The starting design was a 63-residue minibinder of three helices, modelled against RNA exonuclease 4 from Apocrita. The target sequence used here may represent only one domain of that protein.

Target sequence: MLSKMLSPEMARSSADTAKRTEKNEILESKENKGESEKGKHDTKKNKSSSRTANPNWQTYKDIVNTSTTQKSPSKRQSTNSDSSYRGKRSAKRKNTSQSIKSMASNVEAKMNLNDMTLTKHVAMDCEMVGIGDGTESMLARVSIVNRHGACIYDKYVKPRETVQDYRTPVSGIRPHHLQNGEDFHVVQKEVADILQGKILVGHALKNDLAVLFLSHPKRHLRDTSRYNLFRSVSKGNTPSLKKLAGELLGIDIQGGEHNSVEDARTAMQLYVLYKDHWESDIYRR

Starting binder sequence: MSEESKKLVAEAVRIYNRLRKRGHSALEALEIAAFFLSLKGLSLEEFKEIFREFIEEIEREAQ

Predicted starting complex, target first:
């Protein structure tokens, strides 16, 4: 086995490519935030450098209004109603505004969580355990959902190093999960295959990619922790997923141990709710 | 309908109304309310019953 590690072909084909790419992403993550621990941290207190966003309530209203402006422009309905009423009058019986039952039927049909179709957008979340002195993170679970929130991948991962801290109160990971887990290199390959060519949605994705030793094109990342409008929810600081869900969706998540399937779904819902504005922002840059 | 189901309906209505007040479309607010219910570990039959009652309630509030 040790001589196998010295094989030029093996070092060249798998280790060099993946590791080199992962190093670059890790370095960029540290330069950007000054921290890289997703599995243990969850704390934004380590982010000393604050973004200079405009985190007032007006910016927050702009996020909400922009989202609805993709459907209905300017939400200052409280300030003045107007031409939208004109369109409303002629299209008021437009089925959509008066046909809540029709929309509900469509929503119920789309809640087909058994449809495991691999879509253009996927969301990923990982749970991690502590290794080394307990502060370093190792992949313990990875979950991927499609555009509709259906879970298309969910695996526990056998440890490659001694687990120092299962982080169970947050991660939900227990020793038997990992003992029965899948081999890391199998998981890494399967995840890489799923993500290839996809728009990857998630929260603090650089941490997840780091413990997978994978990279992903930056233009194809949709990271709810880095989207500028979402940072306004935390006054310019990096927001937690729990904070975003509460403020933007009105939903309380992570009431106990985290669940990577639910967390991936939550990131997807945040992305979908703001997609038109988010994609427009990227296009303008 | 059970008391727990009534609480879920009420919470889904609050989520829907909050999103509507913020200017989100009815479709968007319905999608998020359905997502909320999907997190509650409901059977398919329970989900359909609670979602139907939720829809009836927001229709009553609209008129």
């Amino acid at each position: 086995m040790l001589s196998k590690m010295l094989s030029p072909e093996m070092a060249r084909s798998s280790a060099d490519t993946a590791k080199r790419t992962e190093k670059n992403e890790i370095l960029e993550s540290k330069e950007n935030k000054g921290e890289s621990e997703k599995g243990k941290h969850d704390t934004k207190k380590n982010k000393s450098s604050s973004r200079t966003a405009n985190p007032n309530w007006q910016t927050y209203k702009d996020i909400v209004n922009t989202s609805t402006t993709q459907k209905s422009p300017s939400k200052r309905q409280s300030t003045n109603s107007d031409s939208s009423y004109r369109g409303k009058r002629s299209a008021k019986r437009k089925n959509t505004s008066q046909s809540i039952k029709s929309m509900a039927s469509n929503v119920e049909a789309k809640m087909n969580l058994n449809d495991m179709t691999l879509t253009k957008h996927v969301a990923m979340d990982c749970e991690m355990v502590g290794i080394g002195d307990g502060t370093e993170s190792m992949l313990a679970r990875v979950s991927i959902v499609n555009r509709h929130g259906a879970c298309i991948y969910d695996k526990y991962v056998k440890p490659r190093e001694t687990v120092q801290d299962y982080r169970t109160p947050v991660s939900g990971i227990r020793p038997h999960h990992l003992q029965n887990g899948e081999d890391f290199h199998v998981v890494q390959k399967e995840v890489a295959d799923i993500l290839q060519g996809k728009i990857l949605v998630g929260h603090a994705l650089k941490n997840d990619l780091a413990v997978l030793f994978l990279s992903h094109p930056k233009r194809h990342l949709r990271d709810t922790s880095r989207y500028n409008l979402f940072r306004s929810v935390s006054k310019g600081n990096t927001p937690s997923l729990k904070k975003l869900a509460g403020e933007l969706l009105g939903i309380d998540i992570q009431g106990g141990e985290h669940n990577s399937v639910e967390d991936a779904r939550t990131a997807m819902q945040l992305y979908v709710l703001y997609k038109d504005h988010w994609e427009s922002d990227i296009y303008r840059r | 309908m059970s008391e727990e189901s009534k609480k879920l309906v009420a919470e889904a209505v609050r989520i829907y109304n909050r999103l509507r007040k913020r200017g989100h479309s009815a479709l968007e607010a319905l999608e998020i309310a359905a997502f909320f219910l999907s997190l509650k570990g409901l059977s398919l039959e329970e989900f359909k019953e609670i979602f139907r009652e939720f829809i009836e309630e927001i229709e009553r509030e609209a008129q």

The binder's second helix lay between two regions of the target. On one side, its Ala26, Leu27, Leu30, Glu31 and Ala34 followed a helical stretch of the target bearing Met103, Val107 and Met111. On the other, its Glu28, Ile32, Phe35, Phe36 and Leu39 covered target Leu249, Ile251 and the helical surface from Glu262 to Leu273. The binder's third helix rested along target residues from Ile100 to Glu108, while its first helix reached target Glu247 and Gly250.

Each step made one swap in the running best and was compared with it. All structures, and all calls of stronger or weaker binding, came from computation and were never checked by measurement.

The first step, Leu19→Ile in the binder's first helix, gave a predicted gain. Leucine had only grazed target Leu248 and Leu249, whereas isoleucine settled against Leu249 as the binder shifted. The two side chains are equally large and both hydrophobic, so any advantage probably came from shape, since isoleucine branches closer to the backbone. The swap was carried forward.

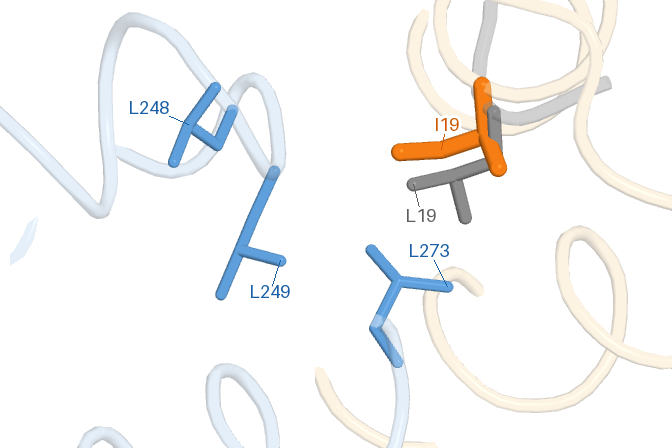
Binder Leu19→Ile is shown beside target Leu248, Leu249 and Leu273, with the old side chain in gray, the new one in orange and the target's residues in blue. In every panel, a dashed line is a polar contact in that particular model; the text counts only contacts that most of the models share.

With Ile58→Tyr, in the third helix, predicted binding was stronger. Both residues lay against target Ile100, so the position acquired no new partner, although the pose moved. The broad aromatic ring may have covered that hydrophobic side chain more fully, but the contacts alone did not establish a cause. Tyr58 joined Ile19 in the running best.

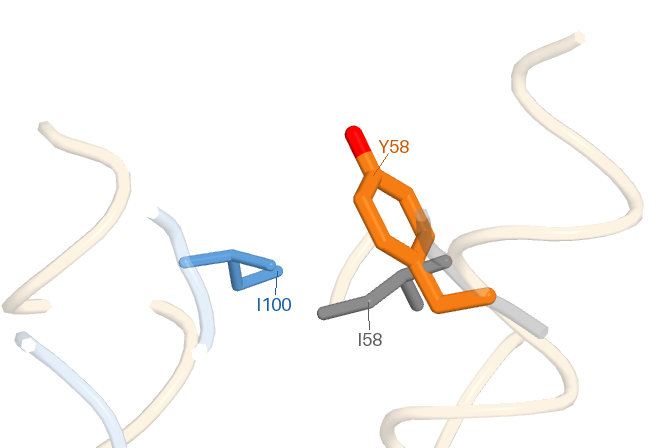
Binder Ile58→Tyr is shown with target Ile100.

Ile19→Leu restored the original first-helix residue and left predicted binding about the same. Leucine made only glancing contact with target Leu248, Leu249 and Leu273, and in the shifted pose binder Arg22 came away from Leu248. Reversing the first swap thus did not clearly reverse its predicted gain, which suggested that isoleucine's advantage was uncertain or mattered less once Tyr58 was present. The running best kept Ile19.

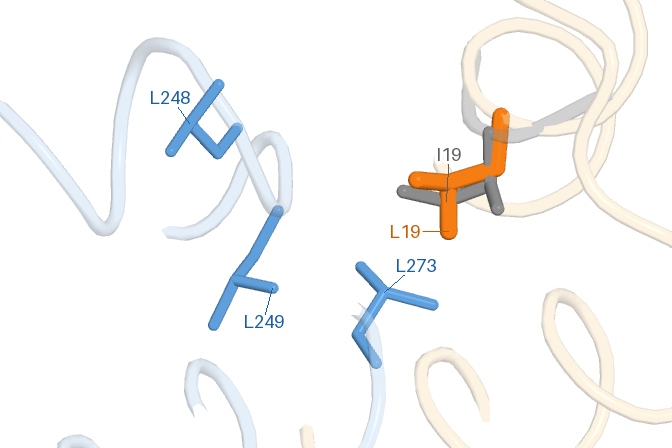
Binder Ile19→Leu appears near target Leu248, Leu249 and Leu273, with the old binder laid onto the new pose.

One helical turn away, Ile15→Leu brought a large predicted loss. Isoleucine had brushed target Leu249, Gly250 and Ile251, and leucine pressed more closely on the latter two. The binder moved, however, and its Arg18 lost both its contact with target Gly250 and its hydrogen bonds to the backbone of Gly246 and Glu247. A closer fit at one position had apparently disturbed the seating of the helix, and the swap was discarded.

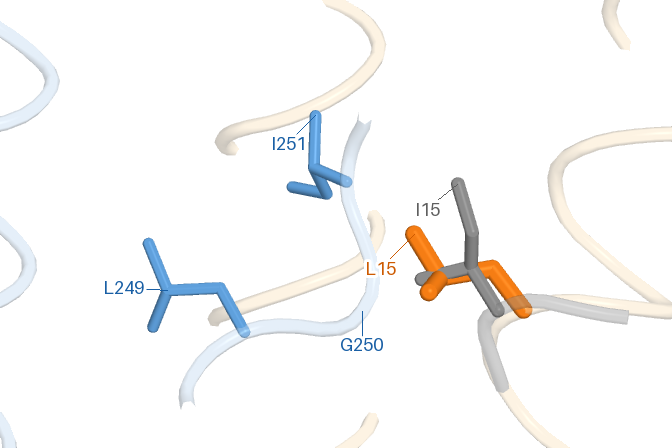
Binder Ile15→Leu is drawn with target Leu249, Gly250 and Ile251.

The next step, His24→Trp in the loop between the first two helices, made predicted binding far weaker. Histidine had rested against target Leu273 and Tyr274 and formed a hydrogen bond to the tyrosine. The tryptophan variant could not be placed reliably on the target, so its contacts were unknown. Its double ring may have been too bulky for a site that accommodated a compact, polar one. His24 stayed.

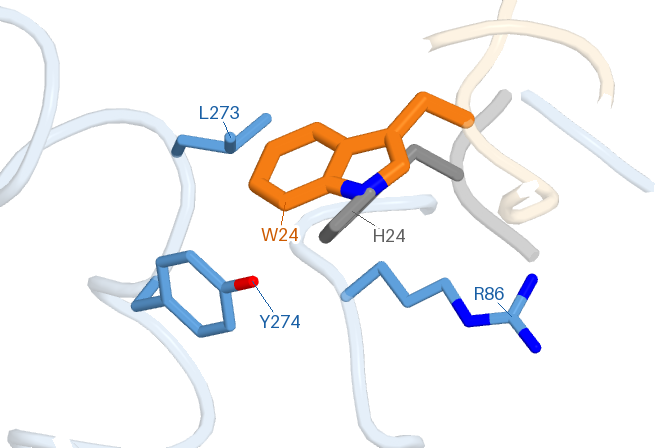
Binder His24→Trp is laid onto the earlier design's pose, near target Arg86, Leu273 and Tyr274.

In the second helix, Ser38→Gln produced a large predicted loss. The short serine had formed a hydrogen bond to target Arg265. The longer glutamine instead bonded to the backbone of target Met111 and touched Met111 and Leu113, while the pose shifted and binder Phe35 picked up target Leu249. These added contacts did not explain the result, though the extra length may have strained the fit. Serine was retained.

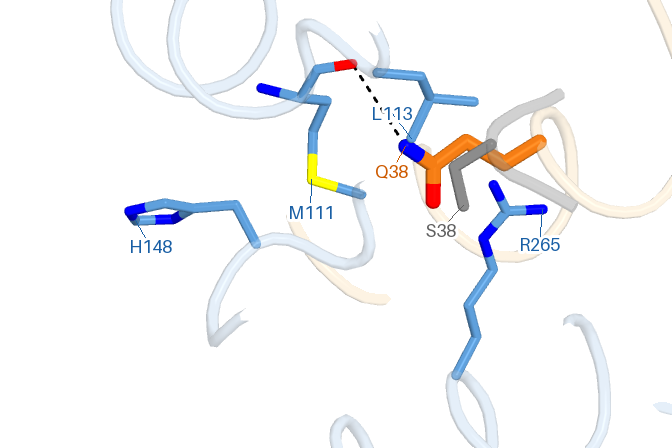
Binder Ser38→Gln is shown among target Met111, Leu113, His148 and Arg265.

After Gly23→Glu, in the loop following the first helix, predicted binding was weaker. Neither residue had a lasting contact with the target, yet the binder adopted a different pose. Glycine permits backbone angles that other residues disfavor, so an indirect effect through loop shape was plausible. The swap was not kept.

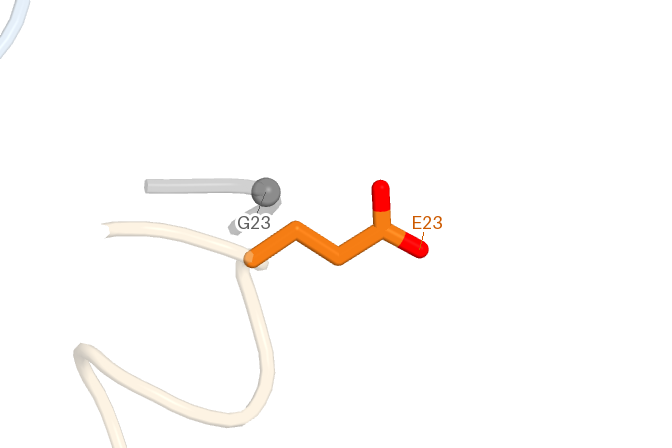
Binder Gly23→Glu is shown with the old binder laid onto the new pose and no target residue near enough to draw.

Phe35→Asp, in the second helix, left predicted binding far weaker. The phenyl ring had nestled among target Ile251, Arg265, Thr266 and Gln269, whereas the aspartate variant had no dependable placement. Even polar side chains offer carbon surfaces for a ring to lie against. A short, charged aspartate presumably could not cover them and would be costly to bury, despite the nearby arginine. Phe35 remained.

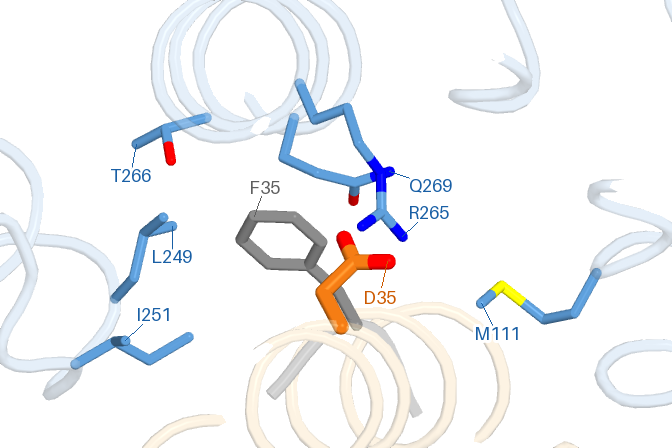
Binder Phe35→Asp is laid onto the earlier design's pose, among target residues including Ile251, Arg265, Thr266 and Gln269.

Back in the loop, Gly23→Asp gave a predicted loss. As with glutamate, the pose changed although the position held no consistent target contact before or after. Both results fitted a loop that needed glycine's flexibility, but because both replacements were acidic, an effect of negative charge could not be excluded. The running best was unchanged.

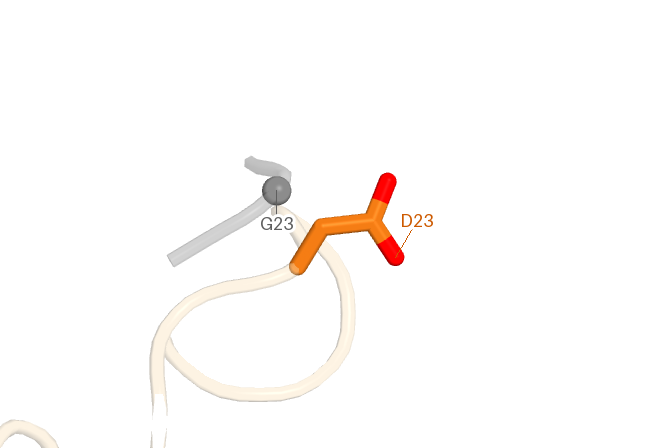
Binder Gly23→Asp appears with the old binder laid onto the new pose and no target residue within drawing range.

The swap Phe35→Met, in the second helix, resulted in a large predicted loss. Of the ring's target partners, methionine kept only Gln269, and it reached toward His148 and Met268. In the shifted pose, binder Arg18 met target Leu249 and binder Leu39 met Arg265, but binder Glu28, Ile32 and Ser38 lost their respective links to target Leu273, Leu249 and Arg265. Taken with the aspartate result, this suggested that the site favored a flat, rigid ring and that hydrophobicity alone was insufficient. Phenylalanine was again retained.

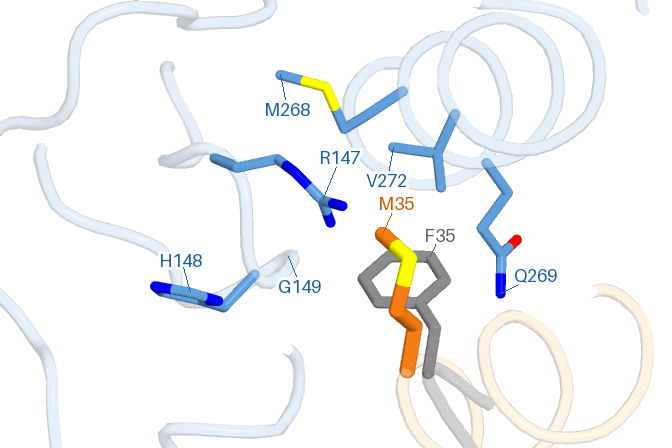
Binder Phe35→Met is shown near target residues including His148, Met268 and Gln269, with the old binder laid onto the new pose.

Arg18→Phe, in the first helix, made predicted binding stronger. Arginine had touched target Gly250 and formed hydrogen bonds to the backbone of Gly246 and Glu247, whereas phenylalanine lay across Glu247, Leu248, Leu249 and Gly250. As the pose adjusted, binder Arg14 gained a hydrogen bond to the Gly250 backbone. Binder Arg22 let go of target Glu247 and Leu248, and binder Ser38 lost its bond to Arg265.

Burying a ring on this largely nonpolar patch probably outweighed hydrogen bonds for which water could compete. The result also implied that losing the Arg18 or Ser38 bonds had not been the whole explanation in earlier steps. Phe18 entered the running best.

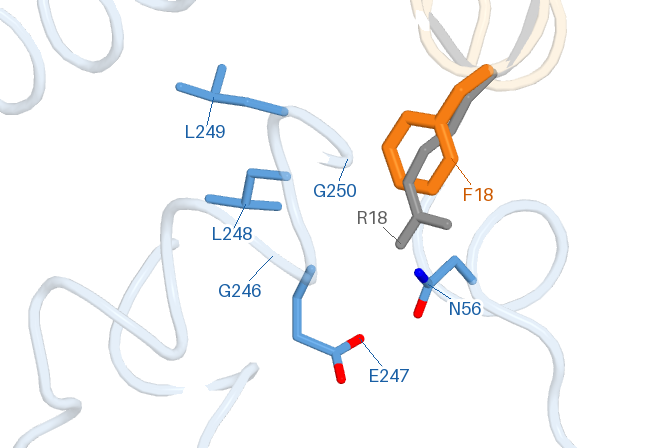
Binder Arg18→Phe is drawn with target residues including Gly246 through Gly250, with the old binder laid onto the new pose.

Lys21→Glu, also in the first helix, made no appreciable difference to predicted binding. The pose shifted, but neither side chain engaged the target steadily, which may be why a full charge reversal was tolerated. Lys21 was left in place.

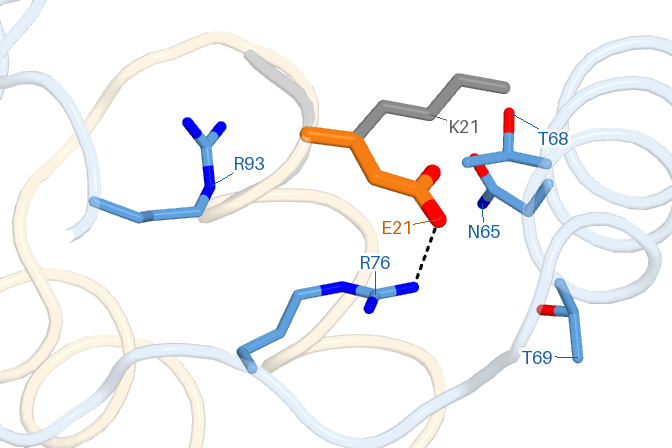
Binder Lys21→Glu appears with target Asn65, Thr68, Thr69, Arg76 and Arg93, with the old binder laid onto the new pose.

With Ile32→Glu, in the second helix, predicted binding became far weaker. Isoleucine had fitted against target Leu249, Gln269 and Leu273, and no trustworthy arrangement emerged for the glutamate variant. A carboxylate between those leucines would likely have shed water without finding a compensating charge. The swap was rejected.

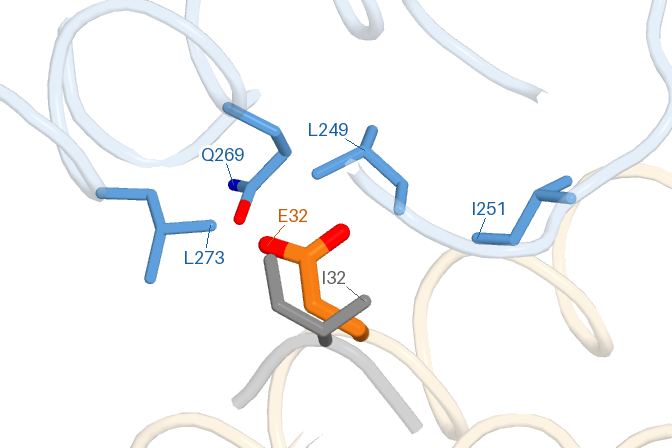
Binder Ile32→Glu is laid onto the earlier design's pose, beside target Leu249, Ile251, Gln269 and Leu273.

In the third helix, Phe51→Tyr left predicted binding essentially unchanged. Phenylalanine had contacted target Ala104, Val107 and Glu108, and tyrosine kept Ala104 and Glu108 in a shifted pose. The shared ring seemed to serve similarly in both, with no evident benefit from the hydroxyl. Phe51 stayed.

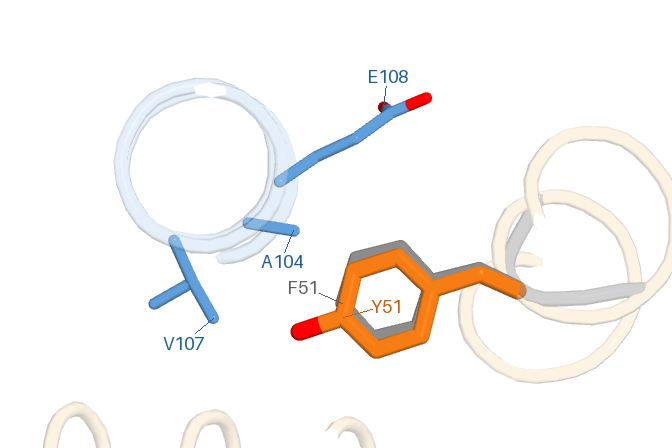
Binder Phe51→Tyr is shown against target Ala104, Val107 and Glu108.

The best design overall carried Arg18→Phe, Leu19→Ile and Ile58→Tyr. Its predicted binding was far stronger than that of the starting design, and its interface was modelled with confidence.

Final binder sequence: MSEESKKLVAEAVRIYNFIRKRGHSALEALEIAAFFLSLKGLSLEEFKEIFREFIEEYEREAQ

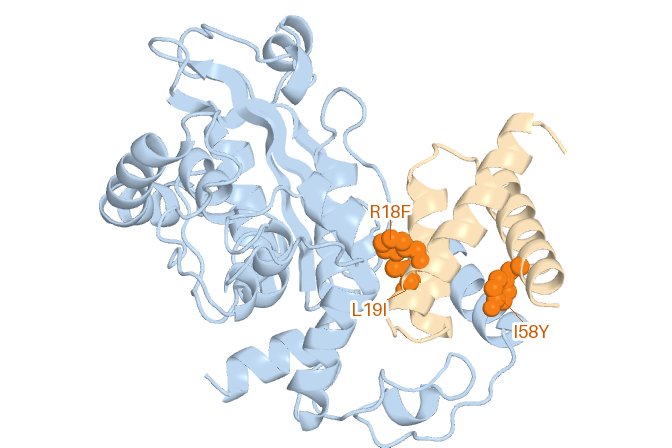
The whole final complex is shown with the target in pale blue, the binder in pale orange and the changed side chains Phe18, Ile19 and Tyr58 as orange spheres.

For this target, the predictions favored a hydrophobic center on the binder's second helix: an aliphatic Ile32 against target Leu249 and Leu273, and an aromatic Phe35 among Ile251, Arg265, Thr266 and Gln269. They also favored rings on the flanking helices, with binder Phe18 across target Glu247 to Gly250, Tyr58 on target Ile100, and either phenylalanine or tyrosine at binder position 51. The preference for isoleucine at position 19 was less firm, and position 21 accepted either charge.

Around these contacts, the predictions favored keeping the binder's branched Ile15, flexible Gly23, compact His24 and small Ser38. The swaps to avoid were those that put acidic residues in the hydrophobic center or at the loop glycine, traded the Phe35 ring for a flexible chain, moved the branch at position 15, or added bulk at positions 24 and 38.